Researcher: A helical methionine sits amid the antibody's aromatic side chains at this site on the KH-like domain of the GTPase Der from Clostridium kluyveri.

The target sequence is KQIKTGILNDIIGKIVMMKEPPVVGNKRLKIYYVTQIGTKPPTFVFFVNDSKCIHFSYRRYIENQLRDSFDFTGTGIKLEFRERK

The starting antibody Fv, numbered sequentially along each chain, is VH: QVQLVQSGAEVKKPGASVKVSCKASGYNFTNRVLNWMRQAPGQGLEWMGWIFLFDGDPTYADKFQGRVTFTLDTSISTAYMELSRLRSDDTAVYYCARLSVLLYGLDYWGQGTLVTVSS VL: DVVMTQSPLSLPVTLGQPASISCRSSQSFVSKLRRRLLHWYLQKPGQSPQLLIYLISNRFSGVPDRFSGSGSGTDFTLKISRVEAEDVGVYYCMQAGKLPYTFGQGTKLEIK

Modelled complex:
Amino acid sequence: KQIKTGILNDIIGKIVMMKEPPVVGNKRLKIYYVTQIGTKPPTFVFFVNDSKCIHFSYRRYIENQLRDSFDFTGTGIKLEFRERK
Amino acid sequence: QVQLVQSGAEVKKPGASVKVSCKASGYNFTNRVLNWMRQAPGQGLEWMGWIFLFDGDPTYADKFQGRVTFTLDTSISTAYMELSRLRSDDTAVYYCARLSVLLYGLDYWGQGTLVTVSS
Amino acid sequence: DVVMTQSPLSLPVTLGQPASISCRSSQSFVSKLRRRLLHWYLQKPGQSPQLLIYLISNRFSGVPDRFSGSGSGTDFTLKISRVEAEDVGVYYCMQAGKLPYTFGQGTKLEIK
């Protein structure tokens, strides 16, 4: 299933507002925007300040919230993090 | 269907502690944020804080910091709120409520637990 | 803390007549997302609060269309076009734009 980019970014904004990313190596992850680039499996690209400051527990948090919000139960989803220049 | 069922009413003396439970049933307990509110008799609603159910990470309103503790037992889909050093002005109905991420609002509430603090 | 101020606090209404409840926040929010996080709850006698209107103007599932919400900035309004007996209770606005979440004082709607 394909999620409209506006809806996706609204939900990601709420997910981040609910729980801020942890600090990793003196940096806190900033997510500028998200797009969906695939549906089999659903694949989401997060454009961020630094792809190395993604804590594994926060990655799982995002994944769980997306799965719950969009009903991806029983579906593997992929999260990719790319730096924005 | 989502339900939040709280423990029964309690009567406590000043200085004691109370622990209120909130048991969830329905879908995926651990993907939610559970909020705690209270309402003194004849008064409005007051947010006490919340706990992330997936990792047990609590946030407390400043007014309650140091007196309240939120915990959870994911094996039985239950969250707890413990308030210590009780005072007569802690007499209130205590509520748990689930945060909906889509609405960013409290969509399901427990039935409430009356805690009476009297000597 | 964001202070939410409701007016009036007591609202006696004749059945079938309109009712209007005002809610004002002590702060506006810079973020477009945050400033829409304004909800209305109804607490009927002897019950837990129930969600009525979310995100300023959206009716929650099962809420009759005689209920409507509006507002922007710091000023928000809940309207009931024709009050019915089942509408009796205390109405609360709540802001979720900044922690701690805060509620208005409540508006007690009664049939006179």

Modeller: That is target Met18. Nearby, target Met17 meets the light chain, while target Lys19 and Asp68 form salt bridges with the heavy chain. All structures and outcomes here are computed, and none is measured. Each trial modifies the reference, the best design so far.

Researcher: True or false: heavy-chain asparagine 31 to leucine and tyrosine 104 to valine, with light-chain leucine 55 to tyrosine, weaken binding.

Modeller: True, predicted binding weakens. No reliable pose emerges, but valine probably cannot span target Lys14, Met17 and Met18 as the tyrosine does.

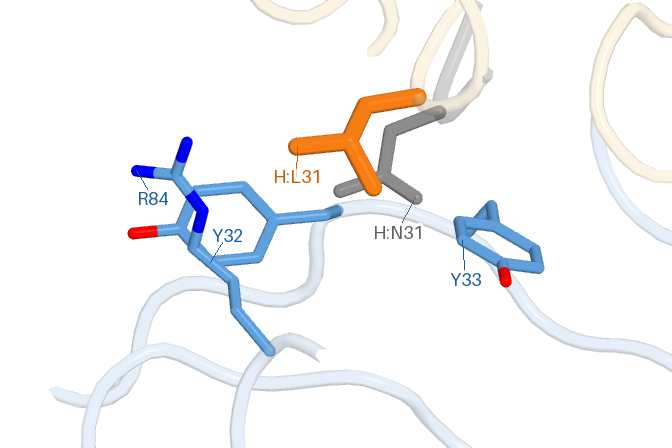
Heavy-chain asparagine 31 to leucine, overlaid on the new pose, with the old side chain gray, the new orange, and target Tyr32, Tyr33 and Arg84 blue. Throughout, dashed lines are the polar contacts of just the one model drawn; the text counts only contacts that most of the models share.

Researcher: Say whether heavy-chain tyrosine 27 to lysine, asparagine 31 to isoleucine and phenylalanine 54 to isoleucine raise binding.

Modeller: They lower predicted binding, leaving the placement uncertain. Losing the ring against target Tyr61 may contribute.

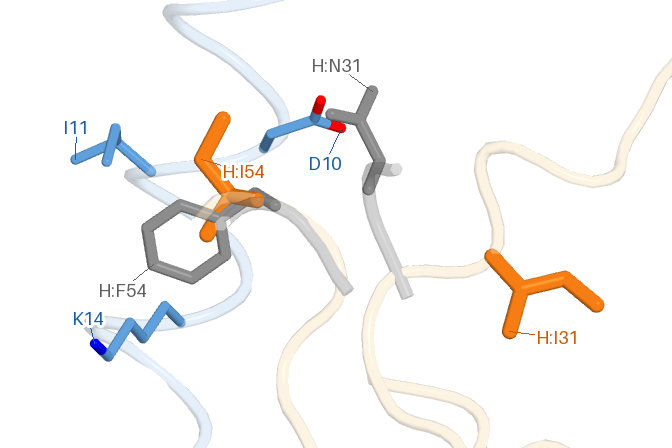
Heavy-chain isoleucines 31 and 54 near target Asp10, Ile11 and Lys14, with the old binder overlaid.

Researcher: If heavy-chain valine 33 to tyrosine, aspartate 55 to tryptophan and valine 101 to phenylalanine were the only differences, would binding hold?

Modeller: No, it is predicted to decrease. The pose is unresolved, but tryptophan cannot keep the salt bridge to target Lys19, and the added rings may crowd Met18.

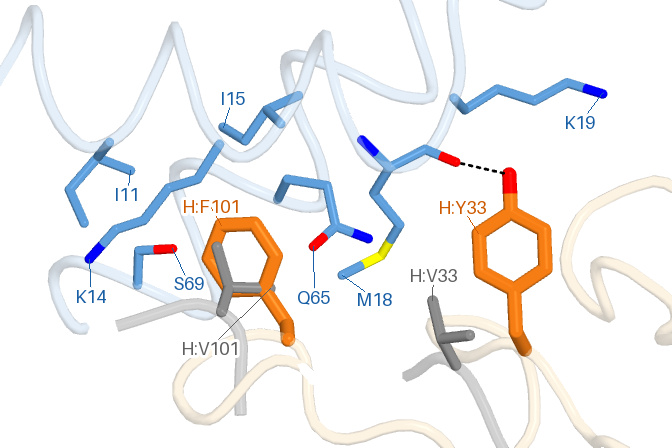
New heavy-chain Tyr33 and Phe101 near target Lys14, Met18 and Lys19.

Researcher: Consider heavy-chain valine 101 to proline and leucine 102 to glycine, with light-chain arginine 34 to leucine. Is binding raised, lowered or preserved?

Modeller: Lowered, in the prediction, with no dependable pose. The original residues touch target Met18, Ile11 and Met17 respectively, so several contacts are at risk.

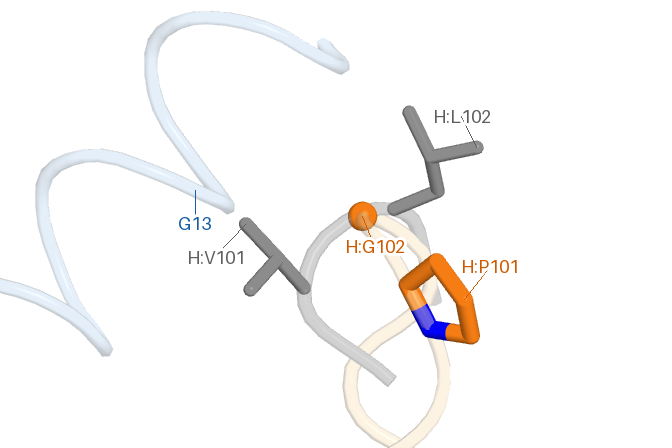
New heavy-chain Pro101 and Gly102 near target Gly13, with the old binder overlaid.

Researcher: True or false: heavy-chain leucine 99 to phenylalanine with light-chain arginine 35 to lysine weakens binding.

Modeller: Probably true, as modelled. The leucine rests against target Met18 and the arginine has no consistent partner. With the new pose uncertain, contacts offer no explanation.

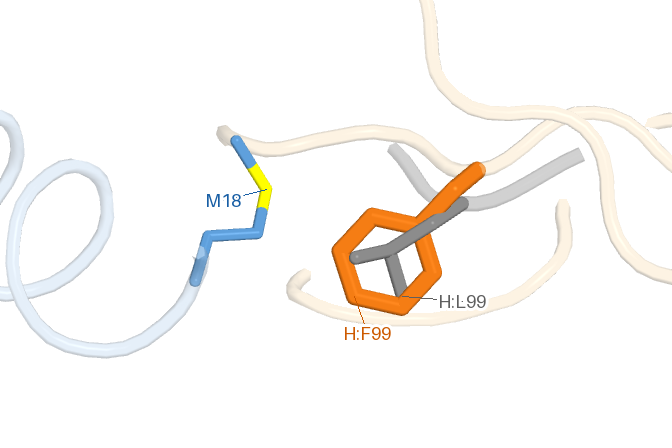
Heavy-chain leucine 99 to phenylalanine beside target Met18.

Researcher: Do heavy-chain tyrosine 27 to threonine, tryptophan 50 to phenylalanine and phenylalanine 52 to isoleucine raise binding?

Modeller: No, computed binding falls, and the pose is doubtful. Heavy-chain Trp50 and Phe52 both cover target Met18, which smaller side chains may enclose less well.

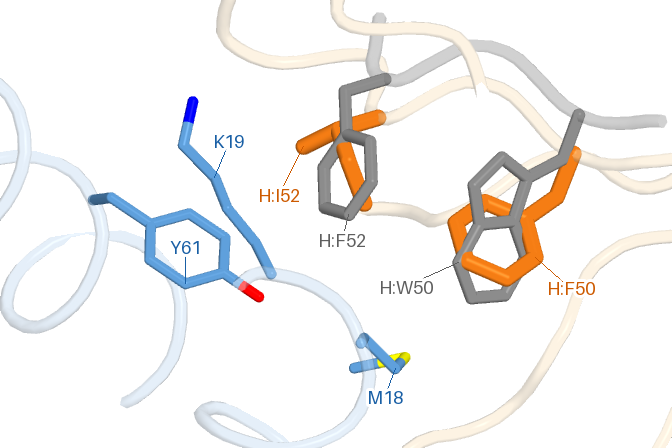
New heavy-chain Phe50 and Ile52 near target Met18, Lys19 and Tyr61.

Researcher: With only heavy-chain tyrosine 27 to serine and leucine 102 to tryptophan, plus light-chain leucine 55 to tryptophan, would binding stay the same?

Modeller: No, it is expected to drop. There is no trustworthy pose, but tryptophan may be too bulky where heavy-chain Leu102 meets target Ile11.

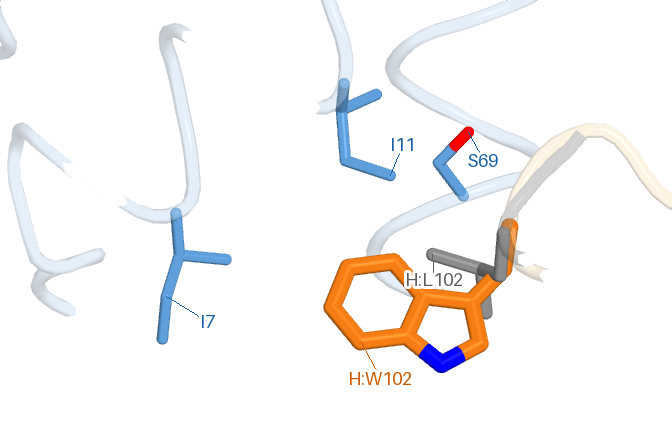
Heavy-chain leucine 102 to tryptophan near target Ile7, Ile11 and Ser69.

Researcher: Consider heavy-chain valine 101 to glutamine and tyrosine 104 to aspartate, with light-chain leucine 33 to methionine. What happens to binding?

Modeller: It is predicted to fall, without a settled pose. All three originals touch target Met17 or Met18, a greasy patch that probably suits glutamine and aspartate poorly.

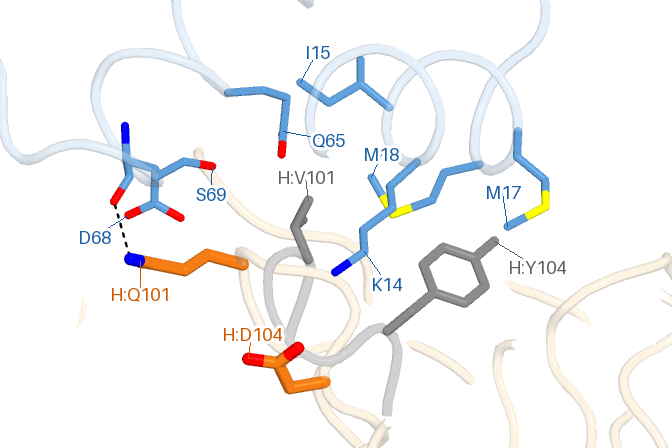
New heavy-chain Gln101 and Asp104 near target Lys14, Met17 and Met18.

Researcher: True or false: heavy-chain phenylalanine 54 to aspartate with light-chain leucine 37 to glutamine weakens binding.

Modeller: True, by prediction. The placement is unclear, but polar replacements plausibly sacrifice packing against target Tyr61 and Met17 respectively.

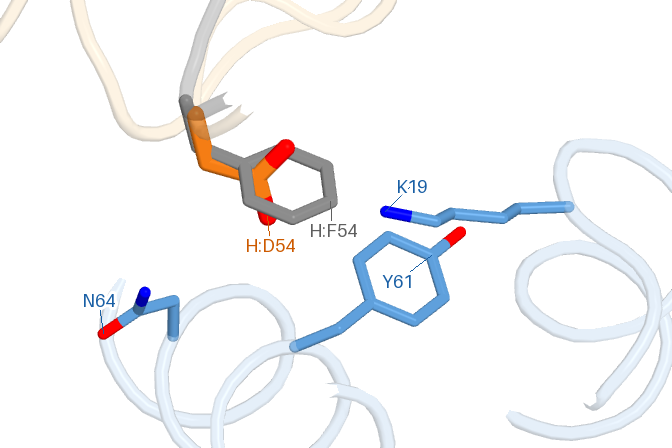
Heavy-chain phenylalanine 54 to aspartate near target Lys19, Tyr61 and Asn64.

Researcher: Say whether heavy-chain valine 33 to glycine and leucine 34 to isoleucine, with light-chain arginine 35 to lysine, raise binding.

Modeller: They don't; predicted binding is about flat, in a different pose. These positions make little contact: the old valine grazes target Met18, and the new lysine brushes target Glu20.

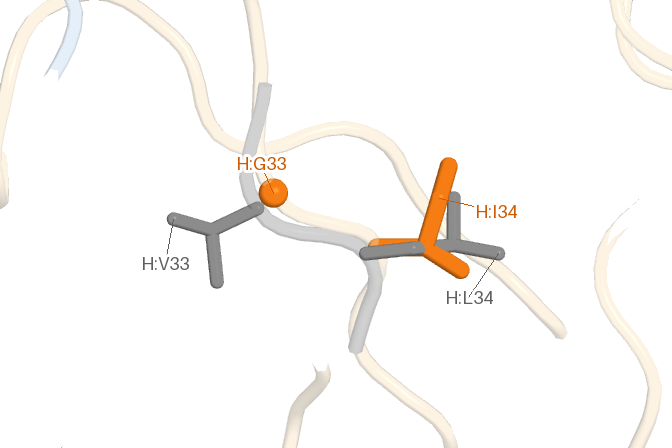
New heavy-chain Gly33 and Ile34, with the old binder overlaid and no target residue nearby.

Researcher: If heavy-chain valine 33 to methionine were the only difference, would binding remain the same?

Modeller: Yes, roughly, as modelled. The pose changes and methionine lies against target Asp10, without evident benefit. The starting design remains the reference.

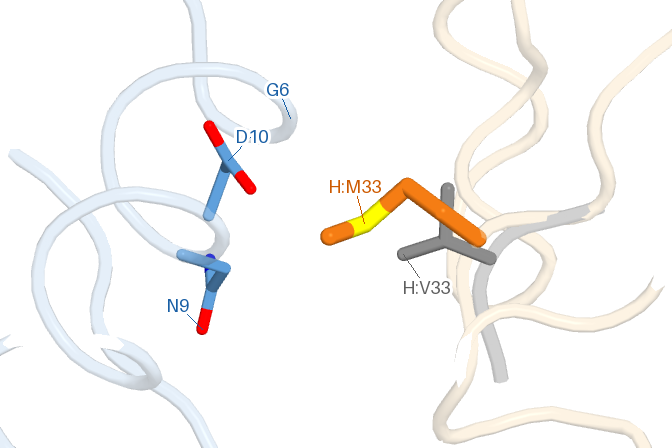
Heavy-chain valine 33 to methionine near target Gly6, Asn9 and Asp10, with the old binder overlaid.

Researcher: Consider heavy-chain arginine 32 to tyrosine and serine 100 to arginine. Do they raise, lower or preserve binding?

Modeller: They raise predicted binding, and both enter the reference. The salt bridge to target Asp68 moves to position 100, previously without a steady partner, whose arginine also hydrogen-bonds to that aspartate's backbone. The tyrosine hydrogen-bonds to Asp68 too. Heavy-chain Val101 gains packing on target Lys14, Ile15 and Gln65, though some light-chain packing is lost. Neither substitution can take sole credit.

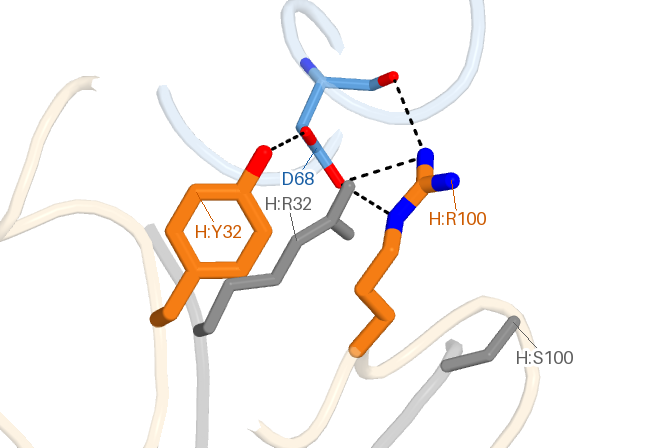
New heavy-chain Tyr32 and Arg100 beside target Asp68.

Researcher: True or false: heavy-chain valine 33 to threonine, proline 58 to threonine and leucine 99 to phenylalanine weaken binding.

Modeller: True, predicted binding is far weaker, with no reliable pose. Of the originals, only the leucine steadily touches the target, at Met18, and contacts don't reveal the cause.

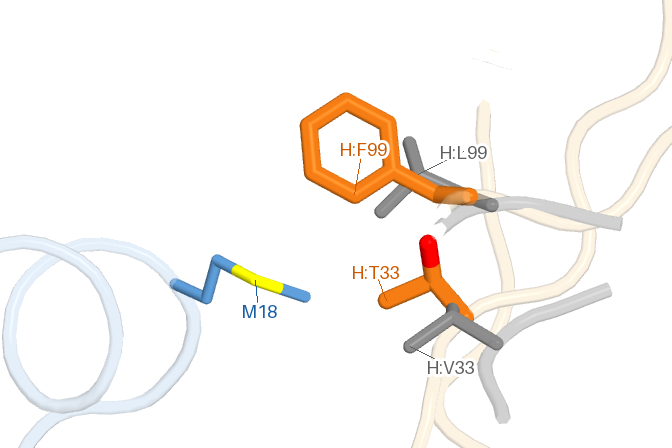
New heavy-chain Thr33 and Phe99 near target Met18.

Researcher: Say whether light-chain valine 30 to arginine, glycine 97 to alanine and tyrosine 101 to phenylalanine raise binding.

Modeller: They do in the prediction, and all three carry forward. None of the new residues steadily touches the target, so the effect may be indirect. Light-chain Leu33 and Leu37 regain target Gly13 and Met17, while target Met18 loses packing from heavy-chain Leu99 and a hydrogen bond from heavy-chain Tyr104.

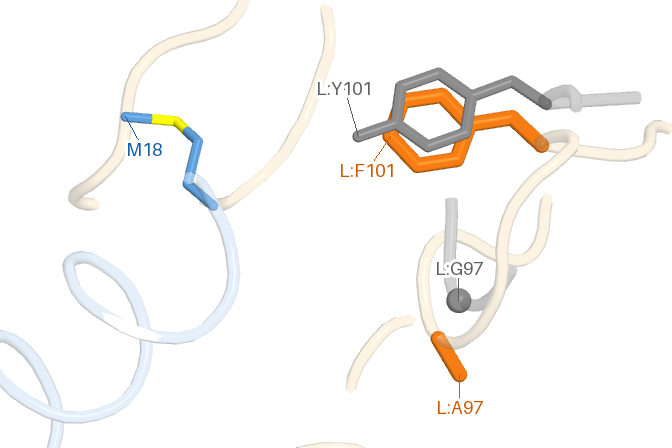
New light-chain Ala97 and Phe101 with target Met18.

Researcher: If heavy-chain valine 101 to proline and leucine 102 to glycine were the only differences, would binding hold?

Modeller: No, predicted binding falls sharply and the pose becomes uncertain. The valine touches target Lys14, Met18 and Gln65; the leucine touches Ile11 and Ser69 and makes a backbone hydrogen bond to Lys14. The pair probably strips packing and distorts the loop.

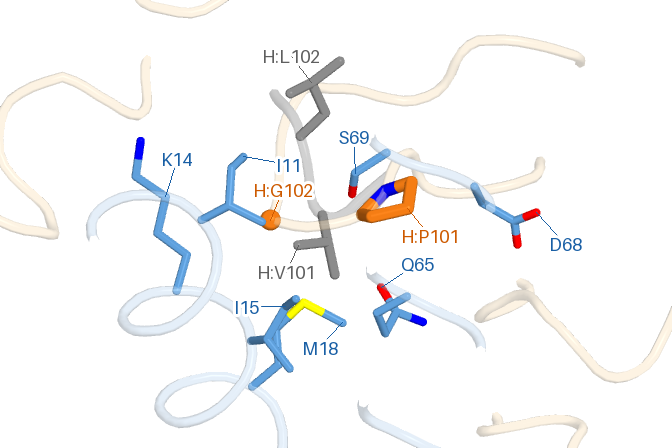
New heavy-chain Pro101 and Gly102 near target Ile11, Lys14, Met18 and Gln65.

Researcher: Consider heavy-chain arginine 100 to threonine and leucine 102 to methionine. How does binding respond?

Modeller: Predicted binding is roughly preserved, so the reference stands. Methionine keeps the leucine's contacts. Target Asp68 loses its salt bridge and its bond to heavy-chain Tyr32, but new contacts, including a hydrogen bond from heavy-chain Tyr27, may compensate.

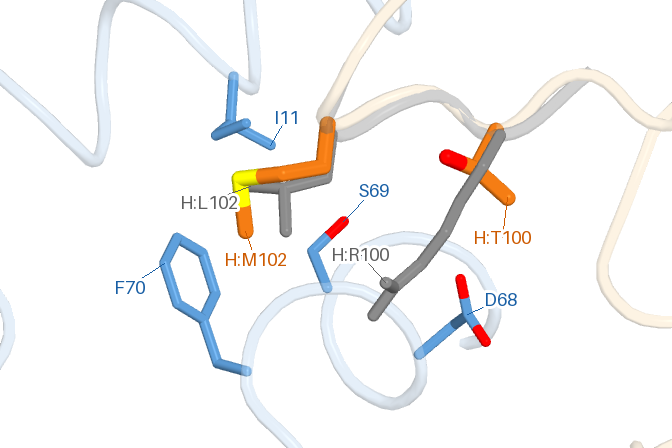
New heavy-chain Thr100 and Met102 near target Ile11, Asp68 and Ser69.

Researcher: True or false: heavy-chain leucine 99 to phenylalanine alone weakens binding.

Modeller: False, predicted binding is slightly stronger, and this becomes the reference. The ring presses against target Met18, which leucine only grazes, and heavy-chain Tyr104 regains its hydrogen bond to that residue's backbone. The earlier losses with this substitution may reflect its companions or a different background.

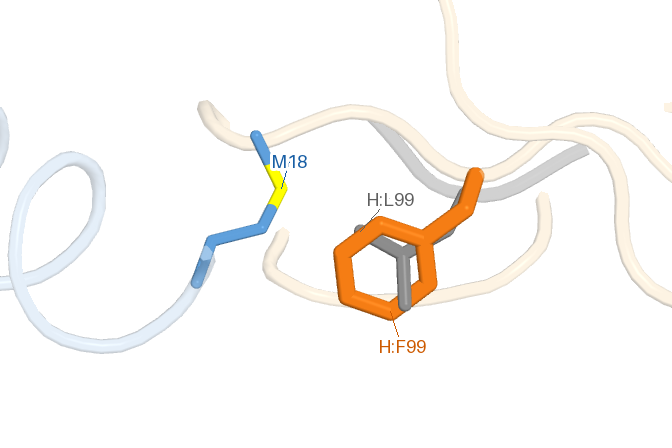
Heavy-chain leucine 99 to phenylalanine beside target Met18.

Researcher: Say whether light-chain arginine 34 to phenylalanine raises binding.

Modeller: It doesn't; computed binding drops steeply. Both side chains lie against target Met17, but hydrogen bonds from heavy-chain Arg100 to target Asp68 and heavy-chain Leu102 to target Lys14 disappear. The ring may shift how the whole antibody sits.

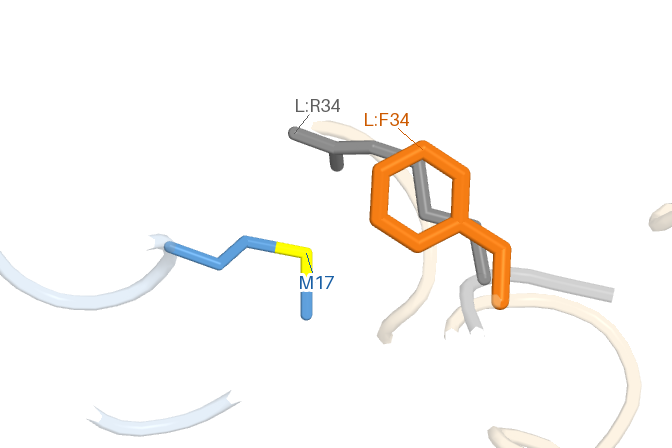
Light-chain arginine 34 to phenylalanine beside target Met17.

Researcher: Which design comes out best overall?

Modeller: The one carrying heavy-chain Tyr32, Phe99 and Arg100 with light-chain Arg30, Ala97 and Phe101. It is predicted to bind far better than the start, with moderate confidence in its interface.

Its sequence is VH: QVQLVQSGAEVKKPGASVKVSCKASGYNFTNYVLNWMRQAPGQGLEWMGWIFLFDGDPTYADKFQGRVTFTLDTSISTAYMELSRLRSDDTAVYYCARFRVLLYGLDYWGQGTLVTVSS VL: DVVMTQSPLSLPVTLGQPASISCRSSQSFRSKLRRRLLHWYLQKPGQSPQLLIYLISNRFSGVPDRFSGSGSGTDFTLKISRVEAEDVGVYYCMQAAKLPFTFGQGTKLEIK

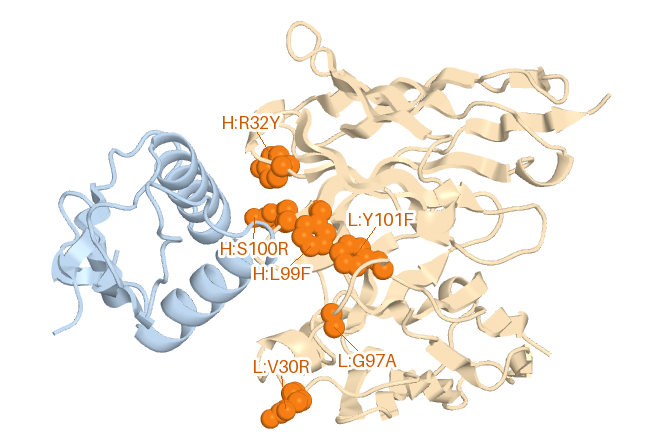
The final complex, with the target pale blue, the binder pale orange and the substituted side chains as orange spheres.

Researcher: What does this target want from a binder?

Modeller: The predictions favor an aromatic enclosure for target Met18, built from heavy-chain Trp50, Phe52, Phe99 and Tyr104. They favor compact, hydrophobic heavy-chain Val101, followed by leucine or methionine against target Ile11. Target Asp68 suits hydrogen-bond donors such as heavy-chain Tyr32 and Arg100, though its salt bridge appears replaceable. The best model also keeps heavy-chain Asp55 and Asp57 on target Lys19, heavy-chain Phe54 on target Tyr61, and light-chain Leu33, Arg34 and Leu37 around target Met17.

The predictions disfavor phenylalanine at light-chain 34 and the proline–glycine pair at heavy-chain 101 and 102. More tentatively, since those substitutions come in groups, they disfavor shrinking the contacting aromatics or replacing hydrophobic residues around the two target methionines with polar ones.